# Mutating a minibinder against a RelE/ParE family toxin

The target is a type II toxin-antitoxin system RelE/ParE family toxin from Brevundimonas.

Target sequence: MRQVRWSKEARDAQRDWLDHLEGIDPRLTDRALAENEALSLRAGAGPFRFRPSRWRGLREASLVRWRKIIVFQVLGDEVLIISFYDARQDLTGVQPVPESN

Starting binder: MEEYLRKMADFMLNNPDASADELIKEAESLVAEAERQGIPLKPVIEELKELLKKELNEEEIKDFEKALKVEFRLIPMYKRLENQ

Here is the predicted structure of the unmutated complex.
């Protein structure tokens, strides 16, 4: 099991989204948070079982219920989640910034 | 503790036209920094609320409290993930 970190950019995107859900119904926030944590743990447990992303060297996983995607890289003994976005979002020209080891 | 109040007060002085949302986001950032430093959060939060009340109405203070609920849920999650 690798440690899982969320980058500042990914944390900010996730917080913005969860703030929105909290304004609708706190029970949605509870469910979304639990599913986010579960997916993050799965990425740490078996990162290479997840599909390659459109960006070289990165992988991604879906929160299908919420139409959200986490983008992550494997850095030695950790998985770094570097991006969090809506699956419907147009990402033309977007380039996540991987961390160096 | 006084460091975070000073930082918030400085932000407010340097940004007199800041919106309620901008003030709330800066206060959230200060709470997150205090948590990373291992400082007890309850006193920091209460003092930040008192400072924000000078500029924000009751609804905006509730918005700050709502944002903190999300932050408090996220902080322990990130720590659990990092301790794997």
């Amino acid at each position: 099991m690798r440690q899982v970190r969320w980058s500042k950019e990914a944390r900010d995107a996730q917080r913005d989204w969860l703030d929105h859900l909290e304004g609708i119904d706190p029970r949605l926030t509870d469910r979304a948070l639990a599913e986010n944590e579960a997916l993050s743990l799965r990425a740490g447990a078996g990162p290479f079982r997840f599909r390659p992303s459109r960006w070289r060297g990165l992988r991604e996983a879906s929160l299908v219920r919420w139409r959200k995607i986490i983008v992550f890289q494997v850095l030695g003994d950790e998985v770094l989640i570097i991006s969090f976005y809506d699956a419907r979002q147009d990402l033309t020209g977007v380039q996540p910034v991987p961390e160096s080891n | 503790m006084e460091e975070y109040l000073r930082k918030m007060a400085d932000f407010m002085l340097n940004n007199p036209d800041a919106s309620a949302d901008e003030l709330i986001k800066e206060a959230e950032s200060l709470v997150a920094e205090a948590e990373r430093q291992g400082i007890p959060l309850k006193p920091v939060i209460e003092e930040l609320k008192e400072l924000l009340k000078k500029e924000l109405n009751e609804e905006e203070i509730k918005d700050f409290e709502k944002a903190l609920k999300v932050e408090f849920r996220l902080i322990p999650m990130y720590k659990r993930l990092e301790n794997q």

All structures and binding changes here are computational predictions rather than measurements.

## E71R and L81Q

Both mutations lie in binder helix 4. Glu71 forms a salt bridge with target Arg15, while Leu81 rests against target Val4, Ser40 and Leu41 and shares a backbone hydrogen bond with Val4.

For predicted binding, the pair is strongly detrimental, and the starting design remains the incumbent. No reliable pose emerges. Repulsion from Arg15 and lost hydrophobic packing are both plausible causes, but cannot be separated here.

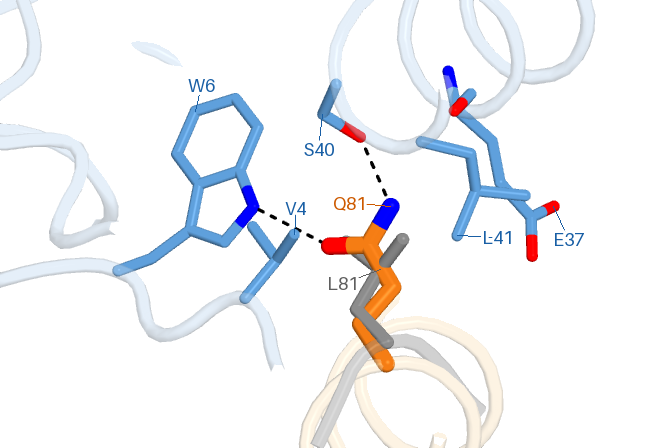
L81Q beside target Val4, Ser40 and Leu41, with the old side chain gray, the new one orange and target residues blue. These views use one predicted model apiece and draw its polar contacts as dashes; a bond that most other predictions lack is treated as absent in the text.

## L81V

This variant shortens the same leucine, which packs against target Val4, Ser40 and Leu41, to valine.

The swap is expected to leave a weaker binder. Its placement is uncertain, but valine may be too short to fill the site, and its branching near the backbone suits helices less well.

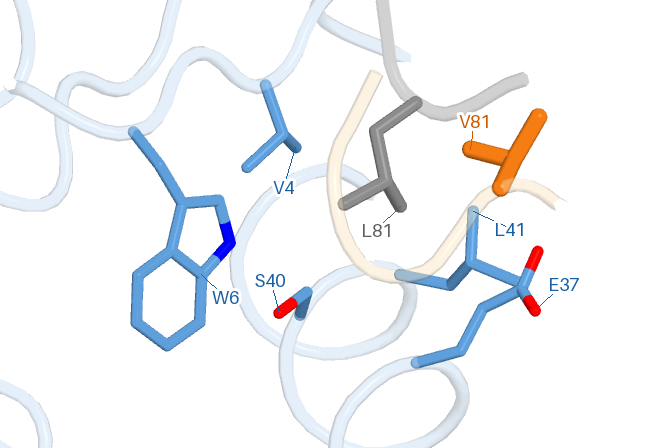
L81V laid onto the earlier design's pose, near target Val4, Ser40 and Leu41.

## Y78R

Tyr78 in binder helix 4 lies against target Trp6 and Arg11 and hydrogen-bonds to Gln14. Here it becomes arginine.

Predicted affinity worsens, and the complex cannot be modelled with confidence. Arginine probably gives up the ring's packing while bringing positive charge toward Arg11.

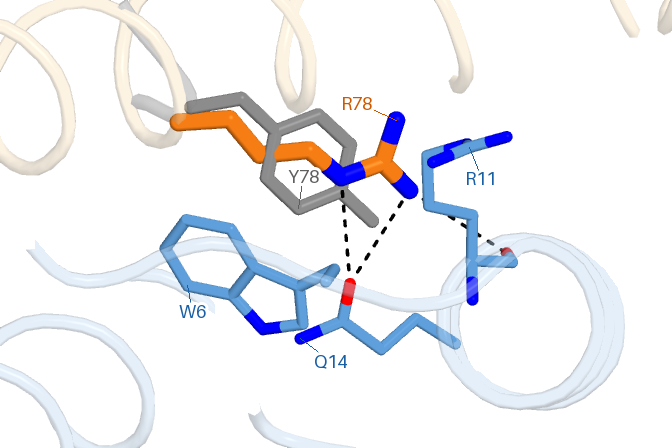
Y78R with target Trp6, Arg11 and Gln14.

## L74W

Tryptophan replaces Leu74, a helix 4 residue nestled among target Gln14, Arg15, Leu18 and Leu33.

For modelled binding, L74W is highly detrimental. No trustworthy pose results, though a reasonable inference is that the indole ring is too bulky for this space.

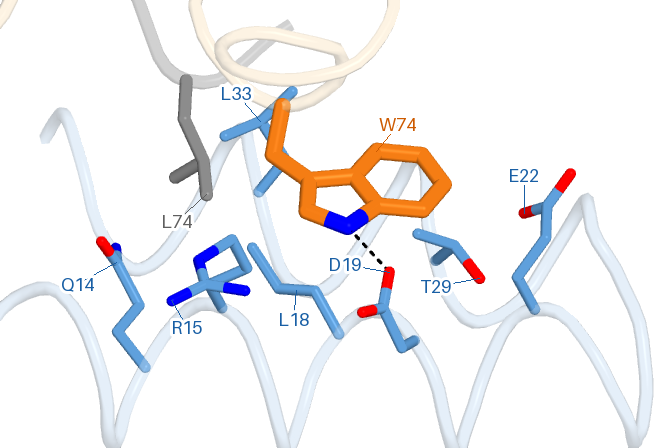
L74W among target Gln14, Arg15, Leu18 and Leu33.

## E82P

Near the end of helix 4, binder Glu82 makes a backbone hydrogen bond to target Gln3, contacts Arg5 and pairs with Arg11. This variant substitutes proline.

The result is predicted to be a much weaker binder, with no dependable pose. Proline lacks both the charge and a backbone amide hydrogen, so it may distort the helix end as well as remove the salt bridge.

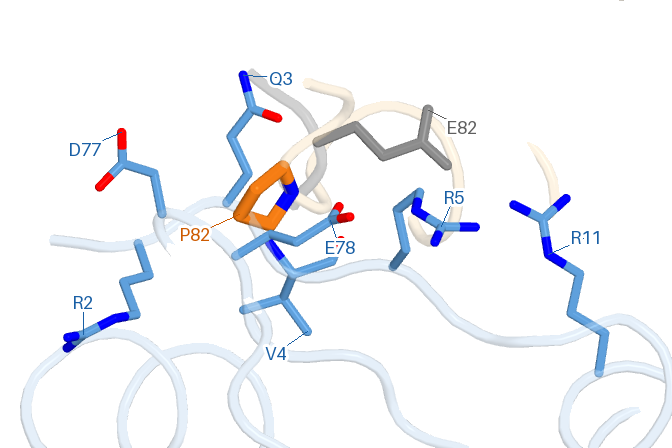
E82P laid onto the earlier design's pose, near target Gln3, Arg5 and Arg11.

## E28L and E71A

Binder Glu28 in helix 2 and Glu71 in helix 4 both form salt bridges with target Arg15, and Glu28 also sits near the like-charged target Asp19. They become leucine and alanine.

Computed affinity improves, making this variant the incumbent. Leu28 packs against Arg15, which Ala71 only grazes. Exposed salt bridges often contribute little, so nonpolar contact and less repulsion from Asp19 may outweigh their loss. Neither mutation can be credited alone.

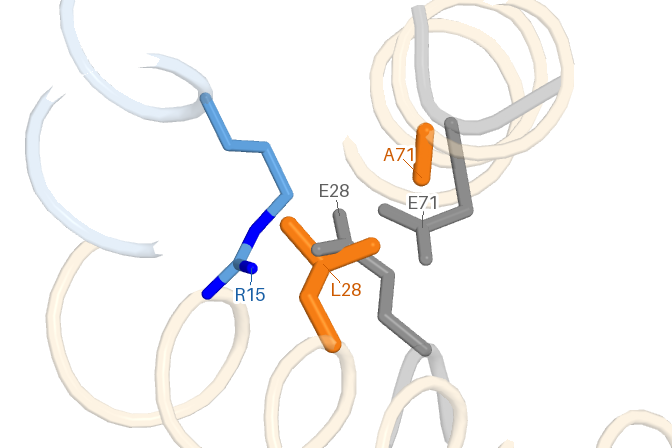
E28L and E71A around target Arg15.

## L81K

Lysine takes the place of binder Leu81, beside target Val4, Ser40 and Leu41.

The mutation is severely detrimental to predicted binding. The binder has no convincing placement, but burying a charge in this largely nonpolar site is likely to be costly.

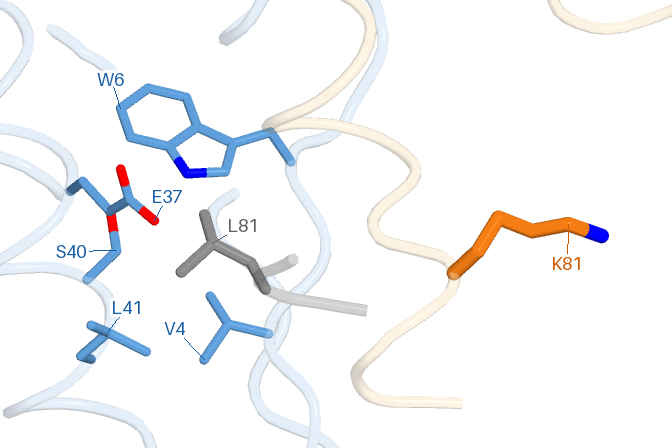
L81K laid onto the earlier design's pose, near target Val4, Glu37 and Leu41.

## A67R

Ala67, in binder helix 4, scarcely reaches target Asp19. It becomes arginine.

Swapping in A67R yields a stronger predicted binder and a new incumbent. Arg67 lies against Asp19, where its length and positive charge probably suit the acidic surface. Elsewhere, binder Lys25 gains contact with target Asp16 and binder Ser29 hydrogen-bonds to target Asp12, while binder Lys66 leaves target Glu22.

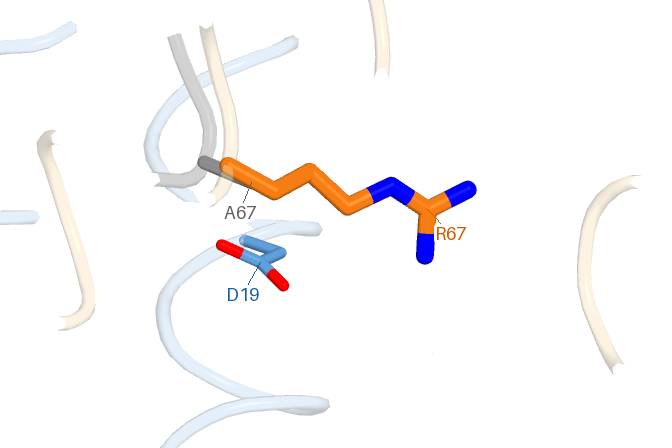
A67R next to target Asp19.

## L28Y

Binder Leu28, resting on target Arg15, is enlarged to tyrosine.

Predicted affinity falls sharply. Tyr28 still packs against Arg15 and adds a hydrogen bond to it, so its own contacts do not explain the drop. Binder Arg73 gains contact with target Thr29, but binder Lys25 and Ser29 lose their links to target Asp16 and Asp12, suggesting that the ring displaces helix 2.

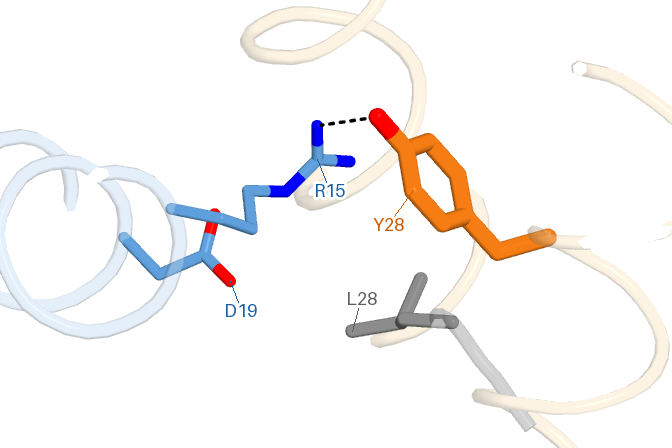
L28Y with target Arg15 and Asp19.

## K25R, S29N and Y78L

In the incumbent, Lys25 touches target Asp16 and Ser29 hydrogen-bonds to target Lys8 and Asp12. Tyr78 meets target Trp6, Arg11 and Gln14.

Together, the three mutations are detrimental to computed binding. Arg25 pairs with Asp16 but approaches the positive target Arg15, and Asn29 makes only glancing contacts. Leu78 keeps the packing without the Gln14 hydrogen bond, and binder Leu74 loses target Leu33. The missing hydrogen bonds may matter, though no single mutation can be blamed.

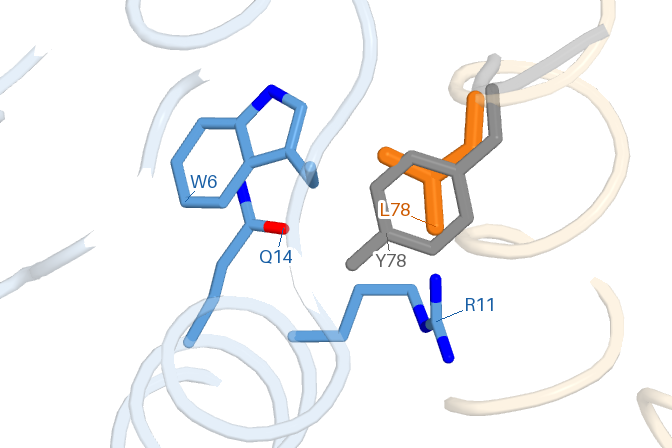
Y78L with target Trp6, Arg11 and Gln14.

## A32T, R36M and R73K

On binder helix 2, Ala32 brushes target Arg15, and Arg36 lies against the like-charged target Arg11. On helix 4, Arg73 forms salt bridges with target Glu22 and Asp30.

Swapping in all three mutations is predicted to strengthen binding, and they are carried forward. Thr32 contacts Arg11, Met36 only skims it, and Lys73 keeps the salt bridges. Binder Glu26 now pairs with target Lys8, which loses its bond to binder Ser29, and binder Lys25 and Val70 gain contacts with target Arg15 and Asp19, respectively. Relief of repulsion at Arg11 is a plausible contributor, though it is not isolated.

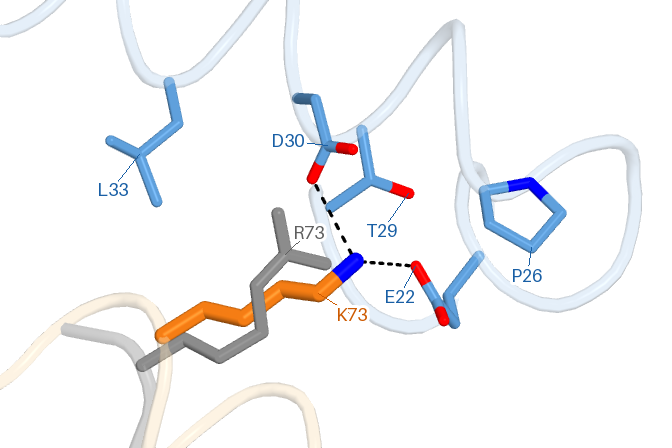
R73K with target Glu22, Asp30 and Leu33.

## E26D and L81Y

This variant shortens binder Glu26, the partner of target Lys8, and puts tyrosine where Leu81 meets target Val4, Ser40 and Leu41.

Modelled affinity worsens. Asp26 has no lasting target contact. Tyr81 packs against target Trp6, Glu37 and Leu41 and hydrogen-bonds to Glu37, but the backbone bond to Val4 is gone. Either loss could outweigh the new contacts.

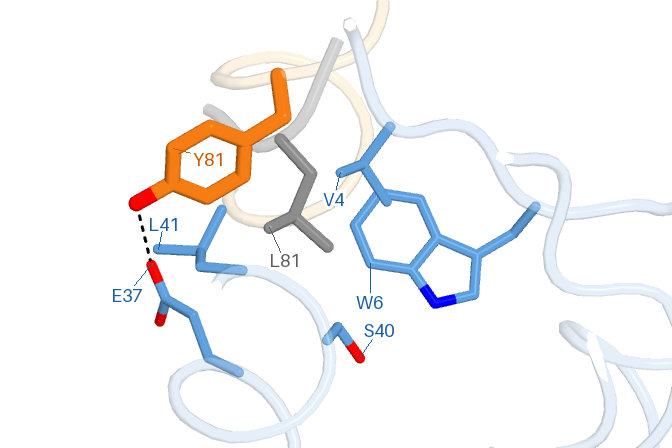
L81Y among target Val4, Trp6, Glu37 and Leu41.

## S29D and L81V

Binder Ser29, hydrogen-bonded to target Asp12, becomes aspartate, while Leu81 at the target's Val4 site becomes valine.

For predicted binding, the combination is detrimental. Asp29 touches target Lys8 and pairs with Arg11, but sits near the negative Asp12. Val81 keeps leucine's partners and backbone bond, perhaps with a looser fit, consistent with the earlier result for L81V alone.

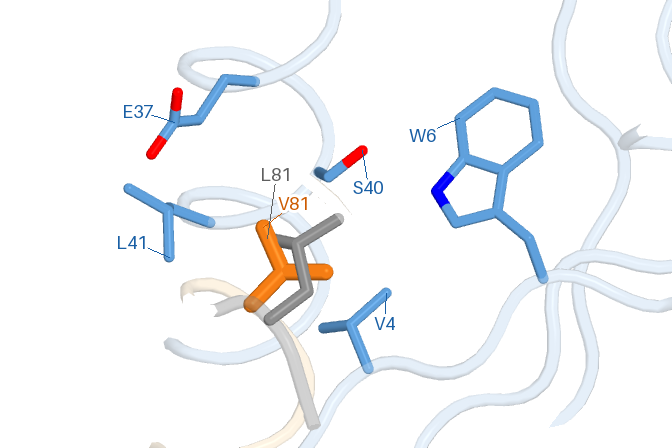
L81V with target Val4, Ser40 and Leu41.

## E35G

Glu35 in binder helix 2 has no persistent contact with the target. It becomes glycine.

The swap gives a stronger binder in the prediction, and this variant becomes the incumbent. Gly35 makes no steady contact either, so direct contacts do not explain the gain. Binder Glu33 and Met36 now engage target Arg11 in place of Thr32, while binder Leu74 and Met77 lose target Gln14 and Asn36, respectively. Helix 2 may be settling differently.

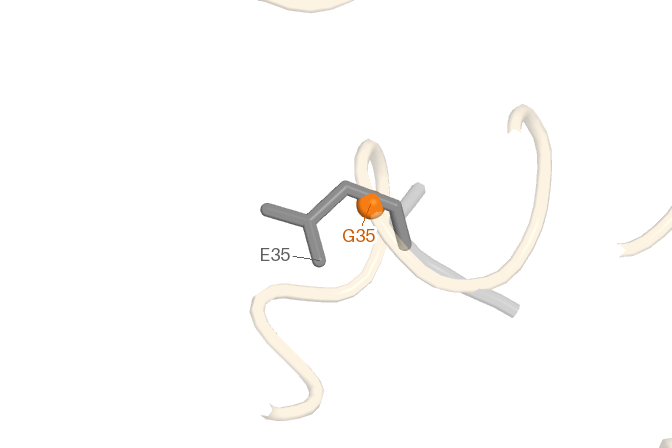
E35G, with no target residue close enough to be drawn.

## K73G

Glycine replaces Lys73, the helix 4 residue that pairs with target Glu22 and Asp30.

Computed affinity drops steeply. The pose shifts, leaving Gly73 in faint contact with target Phe84 and Tyr85. The salt bridges probably help position the binder, and glycine may also destabilize this helix.

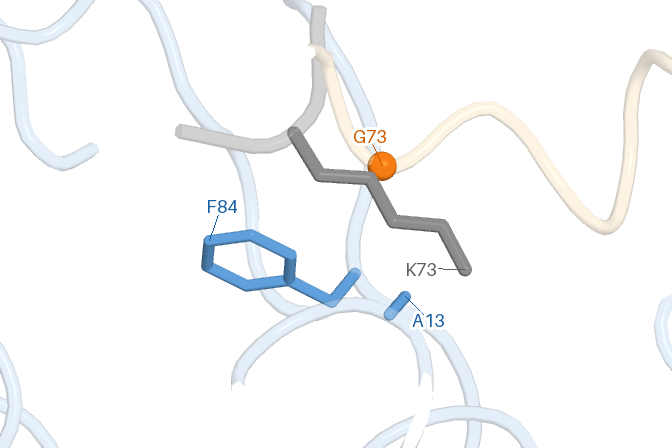
K73G with the old binder laid onto the new pose, near target Ala13 and Phe84.

## M36E and L81V

Binder Met36, which leans on target Arg11, becomes glutamate, and Leu81 at the target's Val4 site again becomes valine.

The pair is detrimental to modelled binding. Glu36 forms a salt bridge with Arg11, but binder Glu33 loses its own. Val81 retains leucine's contacts. Trading one salt bridge for another may do little to offset the shorter side chain.

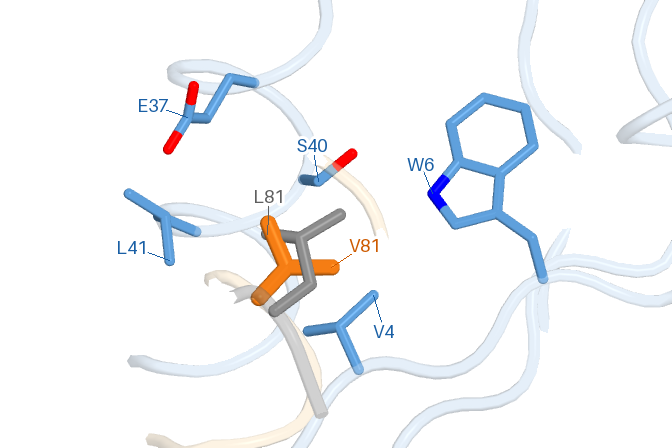
L81V beside target Val4, Glu37 and Leu41.

## R80H

Arg80 in binder helix 4 forms a salt bridge with target Glu37. Here it becomes histidine.

R80H is expected to leave an about equally good binder, and the incumbent stays. His80 hydrogen-bonds to Glu37, suggesting that a polar partner suffices here.

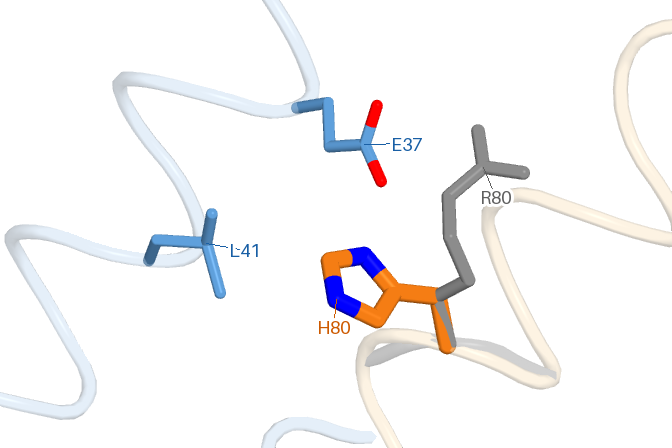
R80H with target Glu37 and Leu41.

## S29D and L81I

Aspartate replaces binder Ser29, the partner of target Asp12, and isoleucine replaces Leu81 beside target Val4, Ser40 and Leu41.

Predicted affinity declines. Asp29 again pairs with target Arg11 while lying near Asp12. Ile81 touches target Val4, Glu37 and Ser40 but lacks the Leu41 contact and the backbone bond. Charge repulsion, altered shape or both may be responsible.

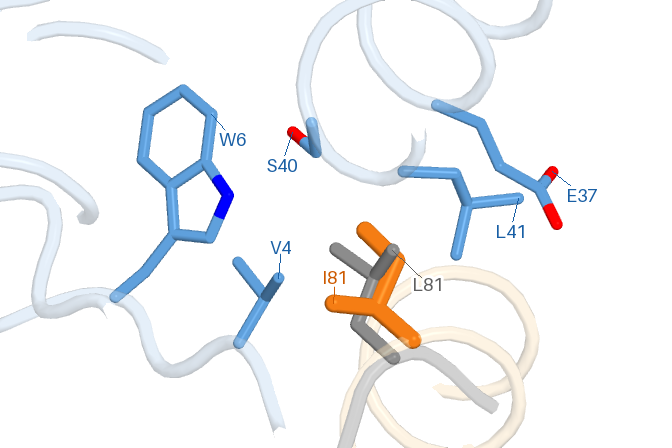
L81I among target Val4, Glu37, Ser40 and Leu41.

## What the target wants from a binder

The best design carries E28L, A32T, E35G, R36M, A67R, E71A and R73K. It is predicted to bind far better than the start, with a confidently modelled interface.

Final binder: MEEYLRKMADFMLNNPDASADELIKEALSLVTEAGMQGIPLKPVIEELKELLKKELNEEEIKDFEKRLKVAFKLIPMYKRLENQ

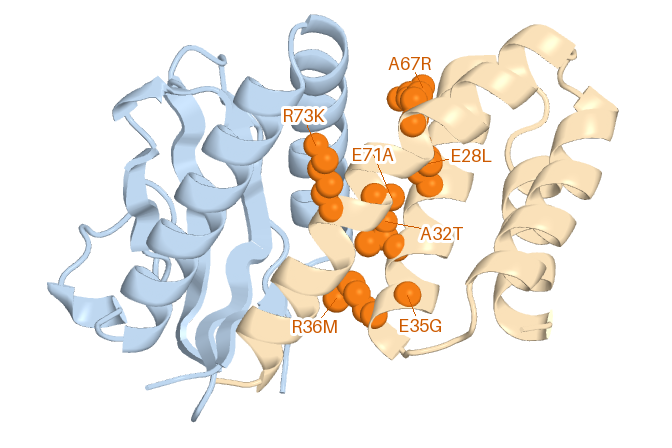
The whole final complex, with the target pale blue, the binder pale orange and side chains that differ from the start as orange spheres.

The predictions favor a closely fitted hydrophobic face on binder helix 4: Leu74 against target Leu18 and Leu33, Tyr78 against target Trp6 and Arg11, and Leu81 against target Val4, Ser40 and Leu41. Binder Val70 and Met77 extend this face. Every variant that replaces Leu81 fares worse.

Around that core, the predictions favor complementary charges. Binder Lys25 and Arg67 face target Asp16, with Arg67 also reaching Asp19, and binder Lys73 pairs with target Glu22 and Asp30. Binder Glu26 and Glu33 meet target Lys8 and Arg11. Position 80 accepts arginine or histidine. On helix 2, the preferred combination has leucine at 28, serine at 29, glycine at 35 and an uncharged methionine at 36.

The predictions argue against bulky rings at binder positions 28 and 74, arginine at 78, lysine or valine at 81, glycine at 73 and proline at 82. Aspartate at 29, close to target Asp12, is also suspect, although it appears only alongside mutations of Leu81.